This lesson follows a nanobody, a single-domain antibody, as its sequence was edited step by step against a cyclophilin-like domain-containing protein from Neolewinella marina. The target sequence, which may be one domain of the full protein, comes first, then the starting design.

Target: MSPAFVLLSGWLVFGGPACAQPTGNSLSDDTDPQLSQANRTLHIGQDTFEVLLTESASTTELLSLLPLTLEMEDLHANEKYAELPRALPTSPYKPGEIQAGDVMLYGSTTLVIFYETFPTSYRYTKLGRIGNVSGLKAALGAGSVAVRLERGQ

Starting nanobody: QVQLQESGGGLVQAGGSLRLSCAASGSDGDFEEMGWYRQAPGKEREQVAGITYIRRAKYADSVKGRFTISRDNDTVYLQMNSLKPEDTAVYYCAAMSFIDPYSDNYEIYWGQGTQVTVSS

Residues are numbered sequentially along each chain, not by an antibody scheme. Every structure here is a computer model, and each reported effect rests on a model's own judgment of the interface, not on a measurement.

In the starting model, all three binding loops (CDRs) touched the target. In CDR1, D30 hydrogen-bonded to the target's S121, and E32 reached the backbone of R123 while its own backbone bonded to Y106. In CDR2, Y53 and I54 lay against L75 and Y106, with Y53 also hydrogen-bonding to E79 and Y124, and R56 formed a salt bridge with E83. In CDR3, F98 and S103 made backbone hydrogen bonds to K94 and R123, while P101 and Y102 sat against K94 and Y93. This design was the first baseline.

### Candidate 1: D30->L, I54->E, P101->E

This candidate changed one residue in each CDR. Probably, D30->L, I54->E and P101->E together left the binder binding the target far less tightly, by the model's estimate. The baseline stayed as it was. D30 had hydrogen-bonded to S121, I54 had rested on L75, Y106 and T110, and P101 had touched K94. The model could not place the edited binder reliably, so its new contacts are unknown. One plausible factor is glutamate's charge replacing a greasy side chain at 54, but the three edits were not separated.

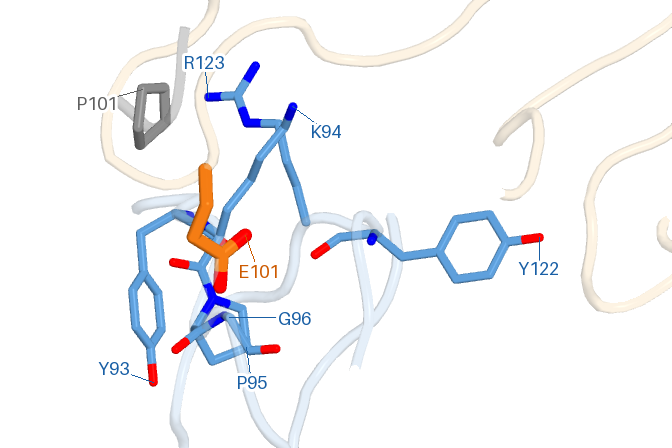
P101->E near the target's Y93, K94, P95, G96, Y122 and R123, with the old side chain gray, the new one orange, the target's residues blue, and the variant laid onto the earlier pose. Each close-up shows one of several predicted models, with close polar atoms joined by dashes; the discussion ignores those that don't recur across predictions.

### Candidate 2: I54->Y

This single edit sat in the middle of CDR2. I54->Y was a large predicted gain for binding, and it became the new baseline. Isoleucine had touched L75, Y106 and T110. Tyrosine kept those and added contact with E79, Y81, V112 and Y124, plus hydrogen bonds to E79 and Y124. The likely reason is that a larger aromatic side chain with a polar hydroxyl suits a patch that is both greasy and polar. The pose also shifted: D30 traded its S121 hydrogen bond for a salt bridge with K94, and Y53 now bonded to H76.

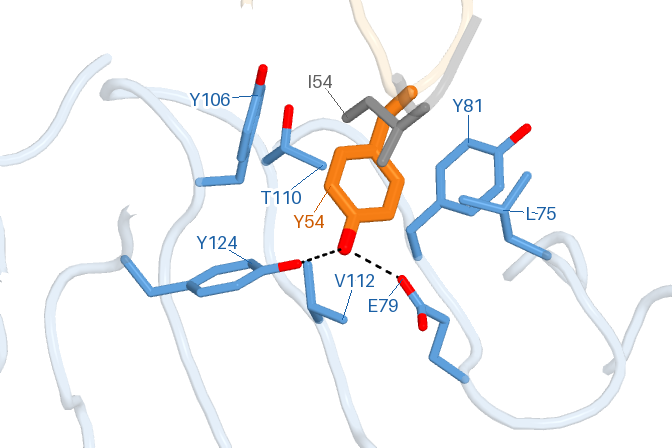
I54->Y beside the target's L75, E79, Y81, Y106, T110, V112 and Y124.

### Candidate 3: F31->L, Y53->R

One edit fell in CDR1 and one in CDR2. Entry for F31->L with Y53->R: relative to the baseline, predicted binding deteriorated. The edits were dropped. F31 had offered a backbone hydrogen bond to Y122, and L31 kept only a faint contact there. Y53 had touched L75, H76, Y106 and Y122 and bonded to H76; R53 kept the two tyrosines and bonded to Y124 instead. Losing an aromatic ring at 53 may have mattered, though the pair leaves the blame unassigned.

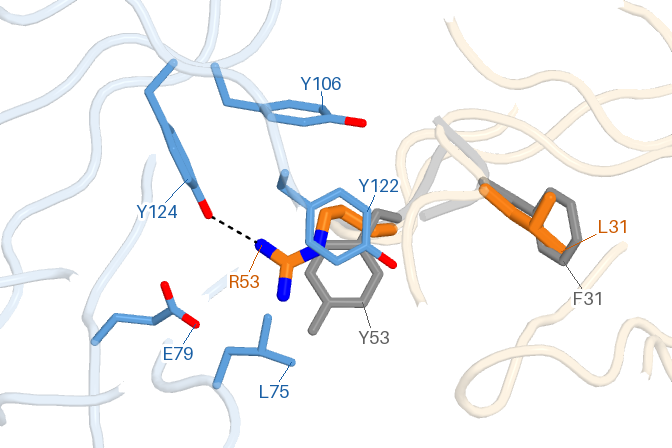
Y53->R and F31->L near the target's L75, E79, Y106, Y122 and Y124, with the old binder laid onto the new pose.

### Candidate 4: F98->Q, D100->S, Y102->I

All three edits were in CDR3. It seems that this variant was predicted to bind the target less strongly than the baseline, which was kept. Q98 still touched R123, as F98 had. S100 lost the backbone hydrogen bond D100 had made to R123, and I102 lost Y102's contact with Y93. Further away, D30 gave up its salt bridge with K94 and E32 its contacts with Y106. Removing aspartate's negative charge near K94 and R123 is one possible cause among three edits.

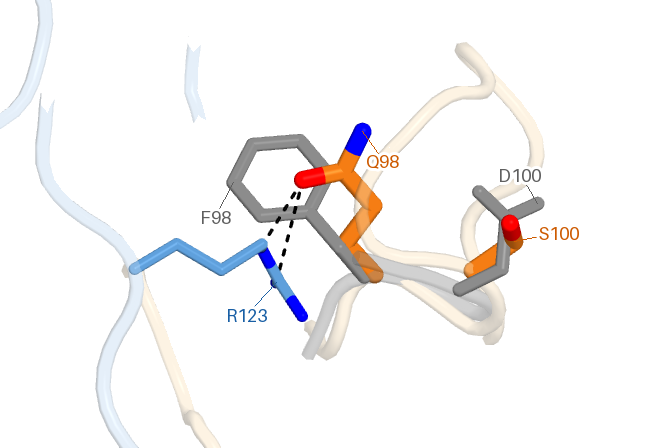
F98->Q and D100->S near the target's R123.

### Candidate 5: R55->I

This edit replaced a charged CDR2 residue with a greasy one. R55->I may have rendered the binder less potent at binding the target than the baseline, according to the prediction. The baseline stood. R55 had only grazed L75 and Y81, and I55 grazed Y81 alone, so contacts at this position do not explain the result. The pose did shift, however. D30 swapped its salt bridge with K94 for a hydrogen bond to S121, E32 no longer lay against Y106, and D100 lost its backbone bond to R123.

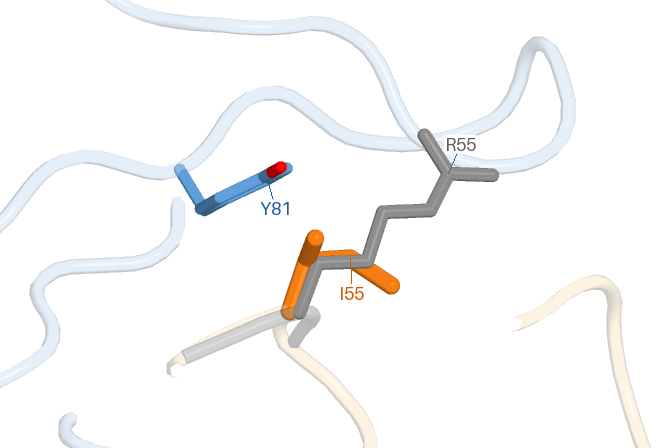
R55->I near the target's Y81, with the old binder laid onto the new pose.

### Candidate 6: Y53->A, S103->T, D104->E

This candidate trimmed a CDR2 tyrosine and made two conservative changes in CDR3. After these edits, the binder was predicted to hold on to the target far more loosely than the baseline did, so none was carried forward. Y53 had touched L75, H76, Y106 and Y122 and bonded to H76, S103 had made a backbone hydrogen bond to R123, and D104 had formed a salt bridge with R123. No trustworthy placement emerged for the variant. Alanine is far smaller than tyrosine, which may have emptied part of the interface, but the share of each edit is unknown.

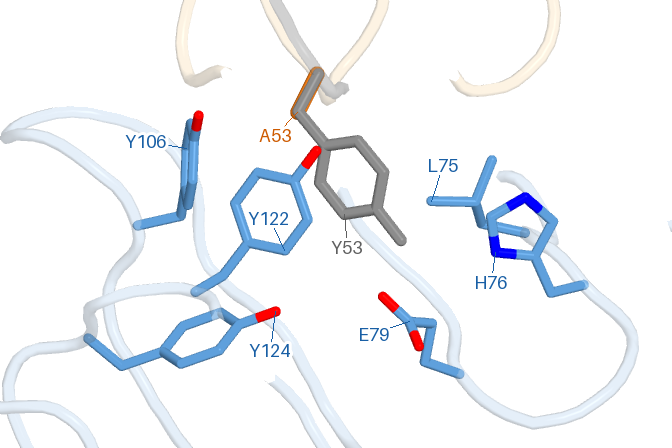
Y53->A near the target's L75, H76, E79, Y106, Y122 and Y124, with the variant laid onto the earlier pose.

### Candidate 7: D28->Y, E32->Y, P101->D

Two edits were in CDR1 and one in CDR3. Probably, D28->Y, E32->Y and P101->D left the binder binding the target just as tightly, as far as the model could tell. The baseline did not change. D28 had merely grazed S121, and Y28 made no lasting contact. Y32 lay against Y106 and G107 but lost E32's hydrogen bonds to Y106. D101 kept the contact with K94 and added a salt bridge, as opposite charges allow. Gains and losses may have offset each other.

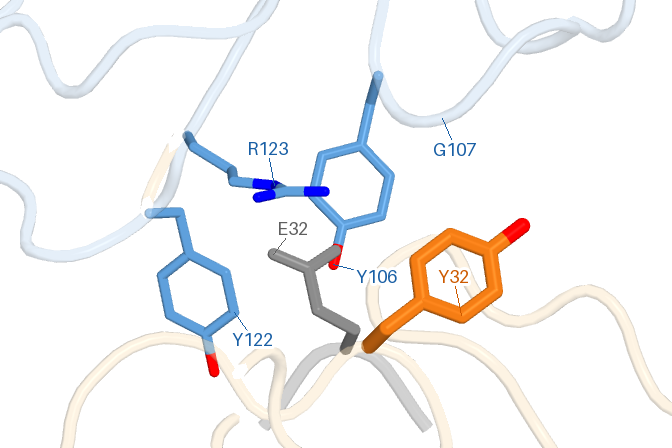
E32->Y near the target's Y106, G107, Y122 and R123.

### Candidate 8: G29->L, R55->G

This candidate enlarged a CDR1 glycine and removed the side chain at 55. G29->L with R55->G was a large predicted loss for binding, and the baseline was retained. G29 had made backbone hydrogen bonds to S121 and Y122, which L29 did not. R55 had only grazed the target, and G55 lost even that. D30 regained a bond to S121, but F31 and E32 lost theirs to Y122 and Y106. Leucine's extra bulk may have disturbed the close backbone approach at 29, though the edits were not tested apart.

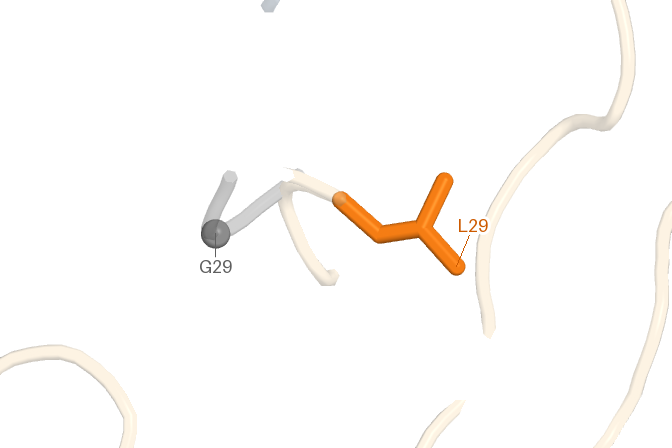
G29->L, with the old binder laid onto the new pose and no target residue close enough to be drawn.

### Candidate 9: F31->V, Y54->L, F98->Y

This time one residue changed in each CDR. Entry for F31->V, Y54->L and F98->Y: relative to the baseline, predicted binding deteriorated sharply. The edits were set aside. F31 had supplied its backbone bond to Y122, F98 had touched R123, and Y54 had covered seven target residues while bonding to E79 and Y124. The modelled pose was too uncertain to show what replaced them. Leucine cannot form side-chain hydrogen bonds, a plausible contributor, but the other two edits cloud the picture.

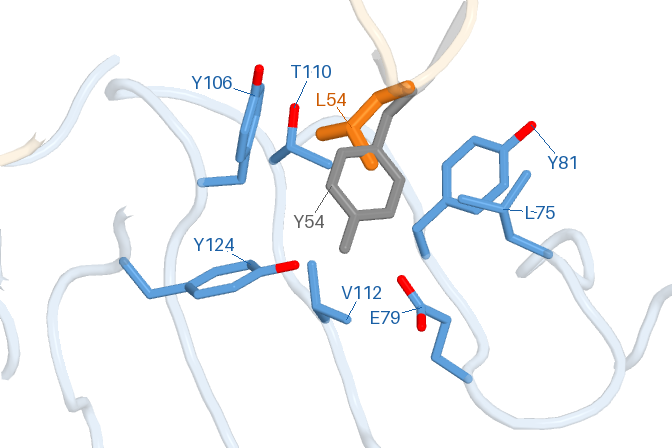
Y54->L near the target's L75, E79, Y81, Y106, T110, V112 and Y124, with the variant laid onto the earlier pose.

### Candidate 10: E32->D, Y59->H

One edit shortened an acidic CDR1 side chain, and the other changed a residue at the edge of CDR2. It seems that this variant was predicted to bind the target more strongly than the baseline, and it became the new one. D32 kept both hydrogen bonds to Y106 and the contact with Y122, giving up only its packing on Y106. H59 brushed W11, where Y59 had touched nothing. As the pose shifted, T52 reached F14 and F98 regained a backbone bond to K94, while D30 lost its salt bridge with K94 and D100 its bond to R123. Aspartate keeps the acid in a smaller side chain, which may have eased the new fit; the pair was not separated.

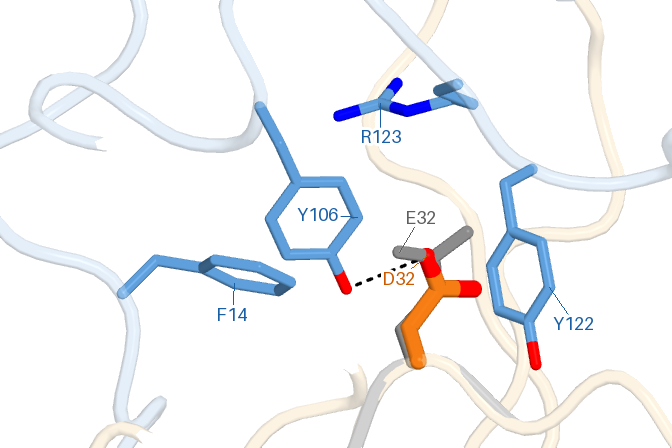
E32->D near the target's F14, Y106, Y122 and R123, with the old binder laid onto the new pose.

### Candidate 11: R56->K

This edit exchanged one positively charged CDR2 residue for another. R56->K may have rendered the binder equally potent at binding the target, by prediction, and the baseline stayed. K56 kept the hydrogen bond to T109 and added contact with V13, while T52 lost its contact with F14. The preserved positive charge probably explains why so little changed.

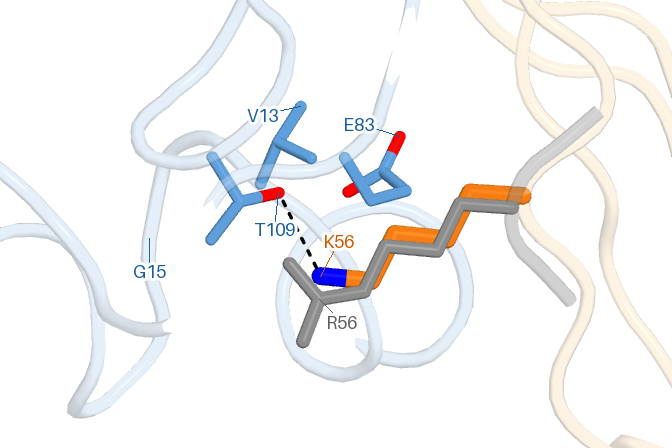
R56->K near the target's V13, G15, E83 and T109.

### Candidate 12: D100->G

Here a CDR3 aspartate lost its side chain. After D100->G, the binder was predicted to hold on to the target more loosely than the baseline did, so aspartate stayed. Both residues only grazed K94 and R123, so the contacts do not account for the drop. The loss of a negative charge near two positive residues is a possible reason, and it would also fit the earlier D100->S.

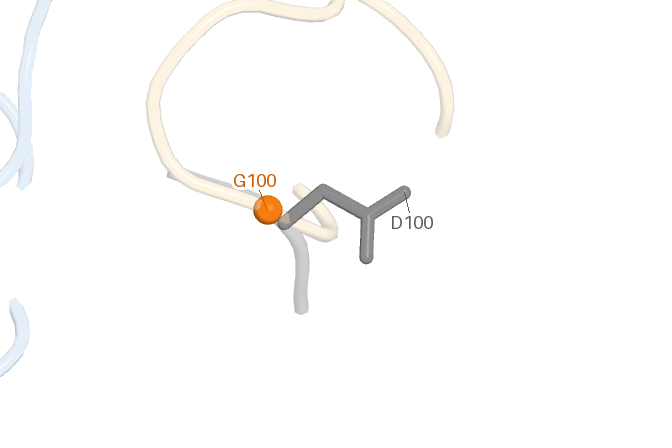
D100->G, with no target residue close enough to be drawn.

### Candidate 13: Y54->M

This candidate tested the central CDR2 position alone. Probably, Y54->M left the binder binding the target far less tightly, in the model's view. The baseline was kept. Y54 had touched L75, E79, Y81, Y106, T110, V112 and Y124, with hydrogen bonds to E79 and Y124. With methionine, the model settled on no dependable pose. Methionine is greasy but lacks both the ring and the hydroxyl, so greasiness alone appears insufficient here.

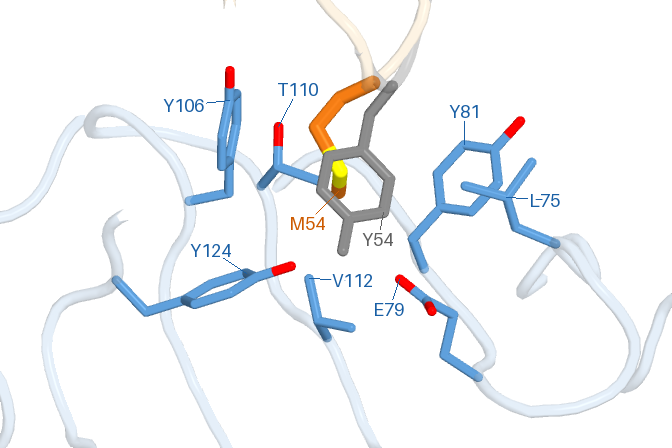
Y54->M near the target's L75, E79, Y81, Y106, T110, V112 and Y124, with the variant laid onto the earlier pose.

### Candidate 14: Y54->F, S103->N, Y106->R

One CDR2 edit joined two in CDR3. Y54->F, S103->N and Y106->R were together a large predicted loss for binding, and the baseline was unchanged. F54 kept the aromatic ring but not the hydroxyl that could bond to E79 and Y124. S103 had made a backbone bond to R123, and the binder's own Y106 had no steady contact. The variant's placement was unreliable. The missing hydroxyl may have contributed, but this combination cannot prove it.

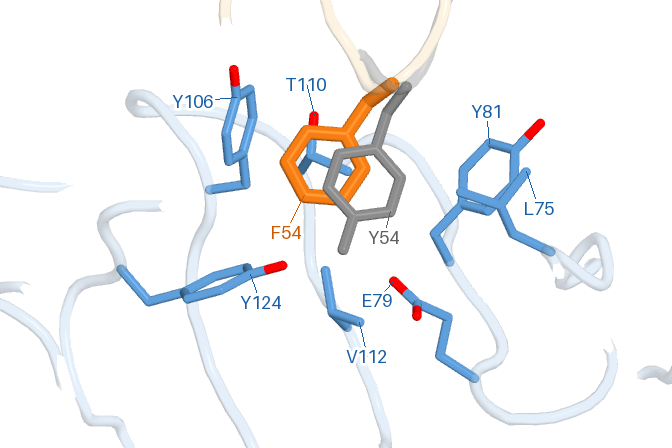
Y54->F near the target's L75, E79, Y81, Y106, T110, V112 and Y124, with the variant laid onto the earlier pose.

### Candidate 15: R56->K, P101->A, Y102->H

The lysine at 56 returned, now with two CDR3 edits. Entry for R56->K, P101->A and Y102->H: relative to the baseline, predicted binding improved, and all three were carried forward. K56 touched V13, bonded to T109 and formed a salt bridge with E83. A101 touched Y93 and made a backbone bond to R123, replacing P101's backbone bond to K94. H102 only grazed P92 and R123, where Y102 had lain against Y93. D100 regained its backbone bond to R123. Since lysine alone had changed little, the CDR3 edits or the combination probably mattered.

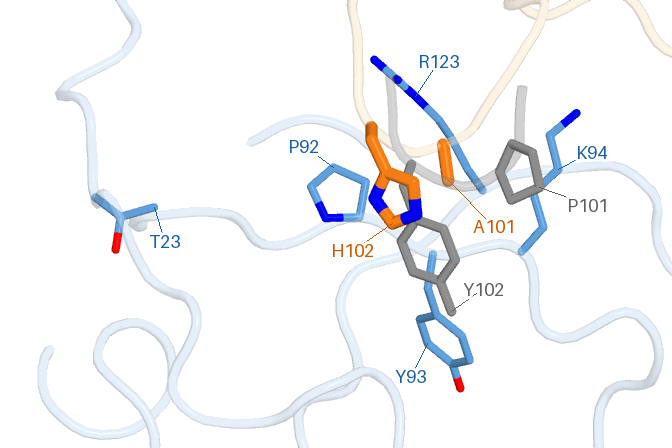
P101->A and Y102->H near the target's T23, P92, Y93, K94 and R123.

### Candidate 16: D32->F, Y54->L

This candidate replaced two polar contact residues with greasy ones. It seems that the variant was predicted to bind the target far less strongly than the baseline, which held. D32 had touched F14 and Y122 and hydrogen-bonded to Y106, and Y54 had kept its broad set of contacts. No credible pose was found for the variant. Neither replacement side chain can form hydrogen bonds, a likely handicap at both sites, though their effects remain tangled.

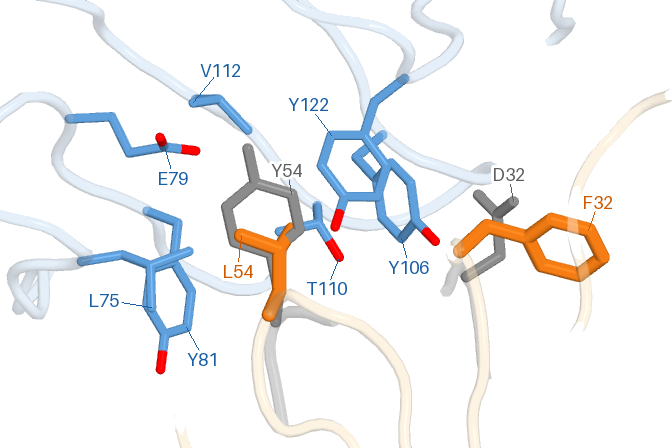
Y54->L and D32->F near the target's L75, E79, Y81, Y106, T110, V112 and Y122.

### Candidate 17: Y106->W

This edit enlarged an aromatic residue late in the binder's CDR3. Y106->W may have rendered the binder less potent at binding the target than the baseline, the model suggested. Tyrosine was kept. The binder's Y106 had touched the target's L8 and L12; W106 kept L12 but exchanged L8 for F14, and the neighboring E33 lost its contact with L12. Tryptophan's greater bulk may have upset this small greasy contact.

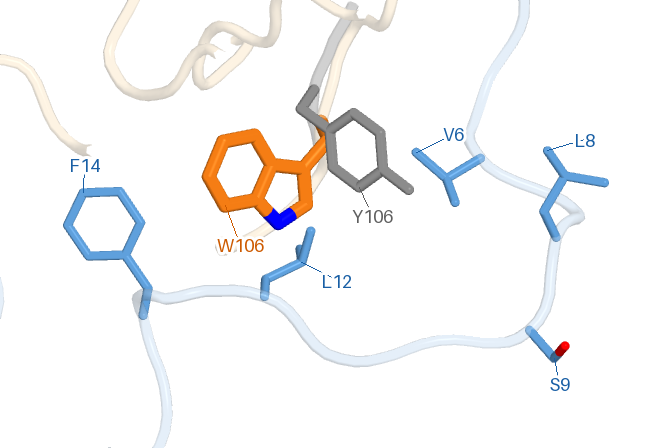
The binder's Y106->W near the target's V6, L8, S9, L12 and F14.

### Candidate 18: F31->I

This edit swapped a CDR1 aromatic for a smaller greasy residue. After F31->I, the binder was predicted to hold on to the target about as tightly as the baseline did, so the baseline stayed. I31 kept the backbone hydrogen bond to Y122, although D30 lost its bond to S121. Because the main contact at 31 comes from the backbone, the choice of side chain may matter less.

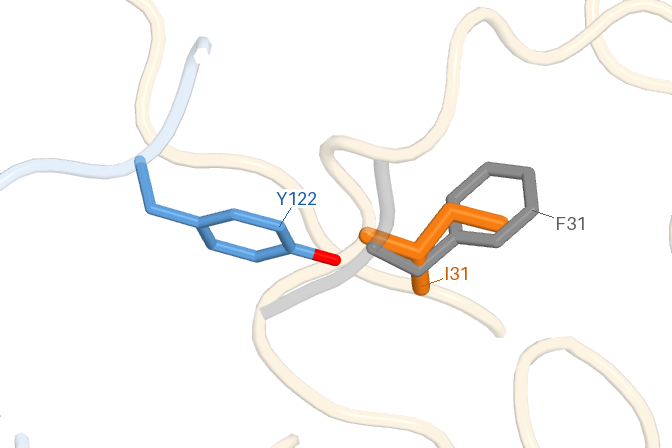
F31->I near the target's Y122.

### The final design

The overall best was candidate 15, carrying I54->Y, E32->D, Y59->H, R56->K, P101->A and Y102->H. It was predicted to bind far better than the starting design, with a confidently modelled interface.

Final nanobody: QVQLQESGGGLVQAGGSLRLSCAASGSDGDFDEMGWYRQAPGKEREQVAGITYYRKAKHADSVKGRFTISRDNDTVYLQMNSLKPEDTAVYYCAAMSFIDAHSDNYEIYWGQGTQVTVSS

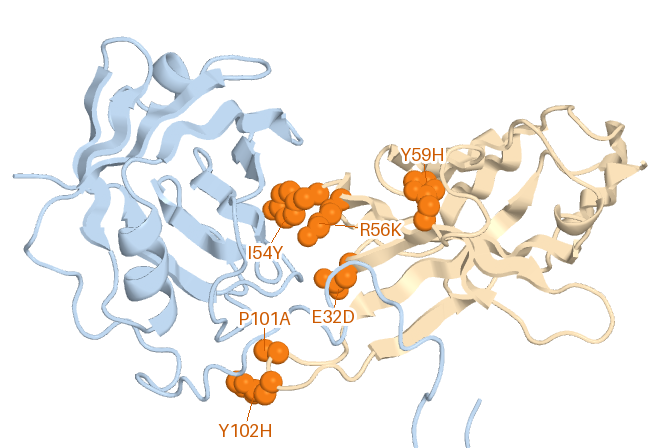
The whole final complex, with the target pale blue, the binder pale orange, and the side chains that differ from the start shown as orange spheres.

### What this target wants from a binder

The predictions favor tyrosine at binder position 54 above all. It meets the target's L75, Y81, T110 and V112 while bonding to E79 and Y124. Isoleucine was much weaker and methionine failed alone; leucine, phenylalanine and glutamate appeared only in poor combinations.

Around it, they favor tyrosine at 53, near L75 and H76, and a positive charge at 56, near E83 and T109, where lysine and arginine scored alike. Arginine at 55 is worth keeping, though its contacts do not show why. At 32, a short acid that bonds to Y106 looks best; tyrosine was tolerated in one mixture, while phenylalanine appeared only in a failed one.

In CDR3, aspartate at 100 suits the positive surroundings of K94 and R123. S103 and D104 also engage R123, but their replacements were never tested alone. Position 101 accepted alanine or aspartate in mixtures, and tyrosine at 106 was favored over tryptophan beside L8 and L12. At 31, isoleucine did as well as phenylalanine.

What to avoid, on this evidence, is a purely greasy side chain at 54, loss of the acid at 100, and extra bulk at 106. Bulk at 29 is also suspect, though it was tested only alongside another edit.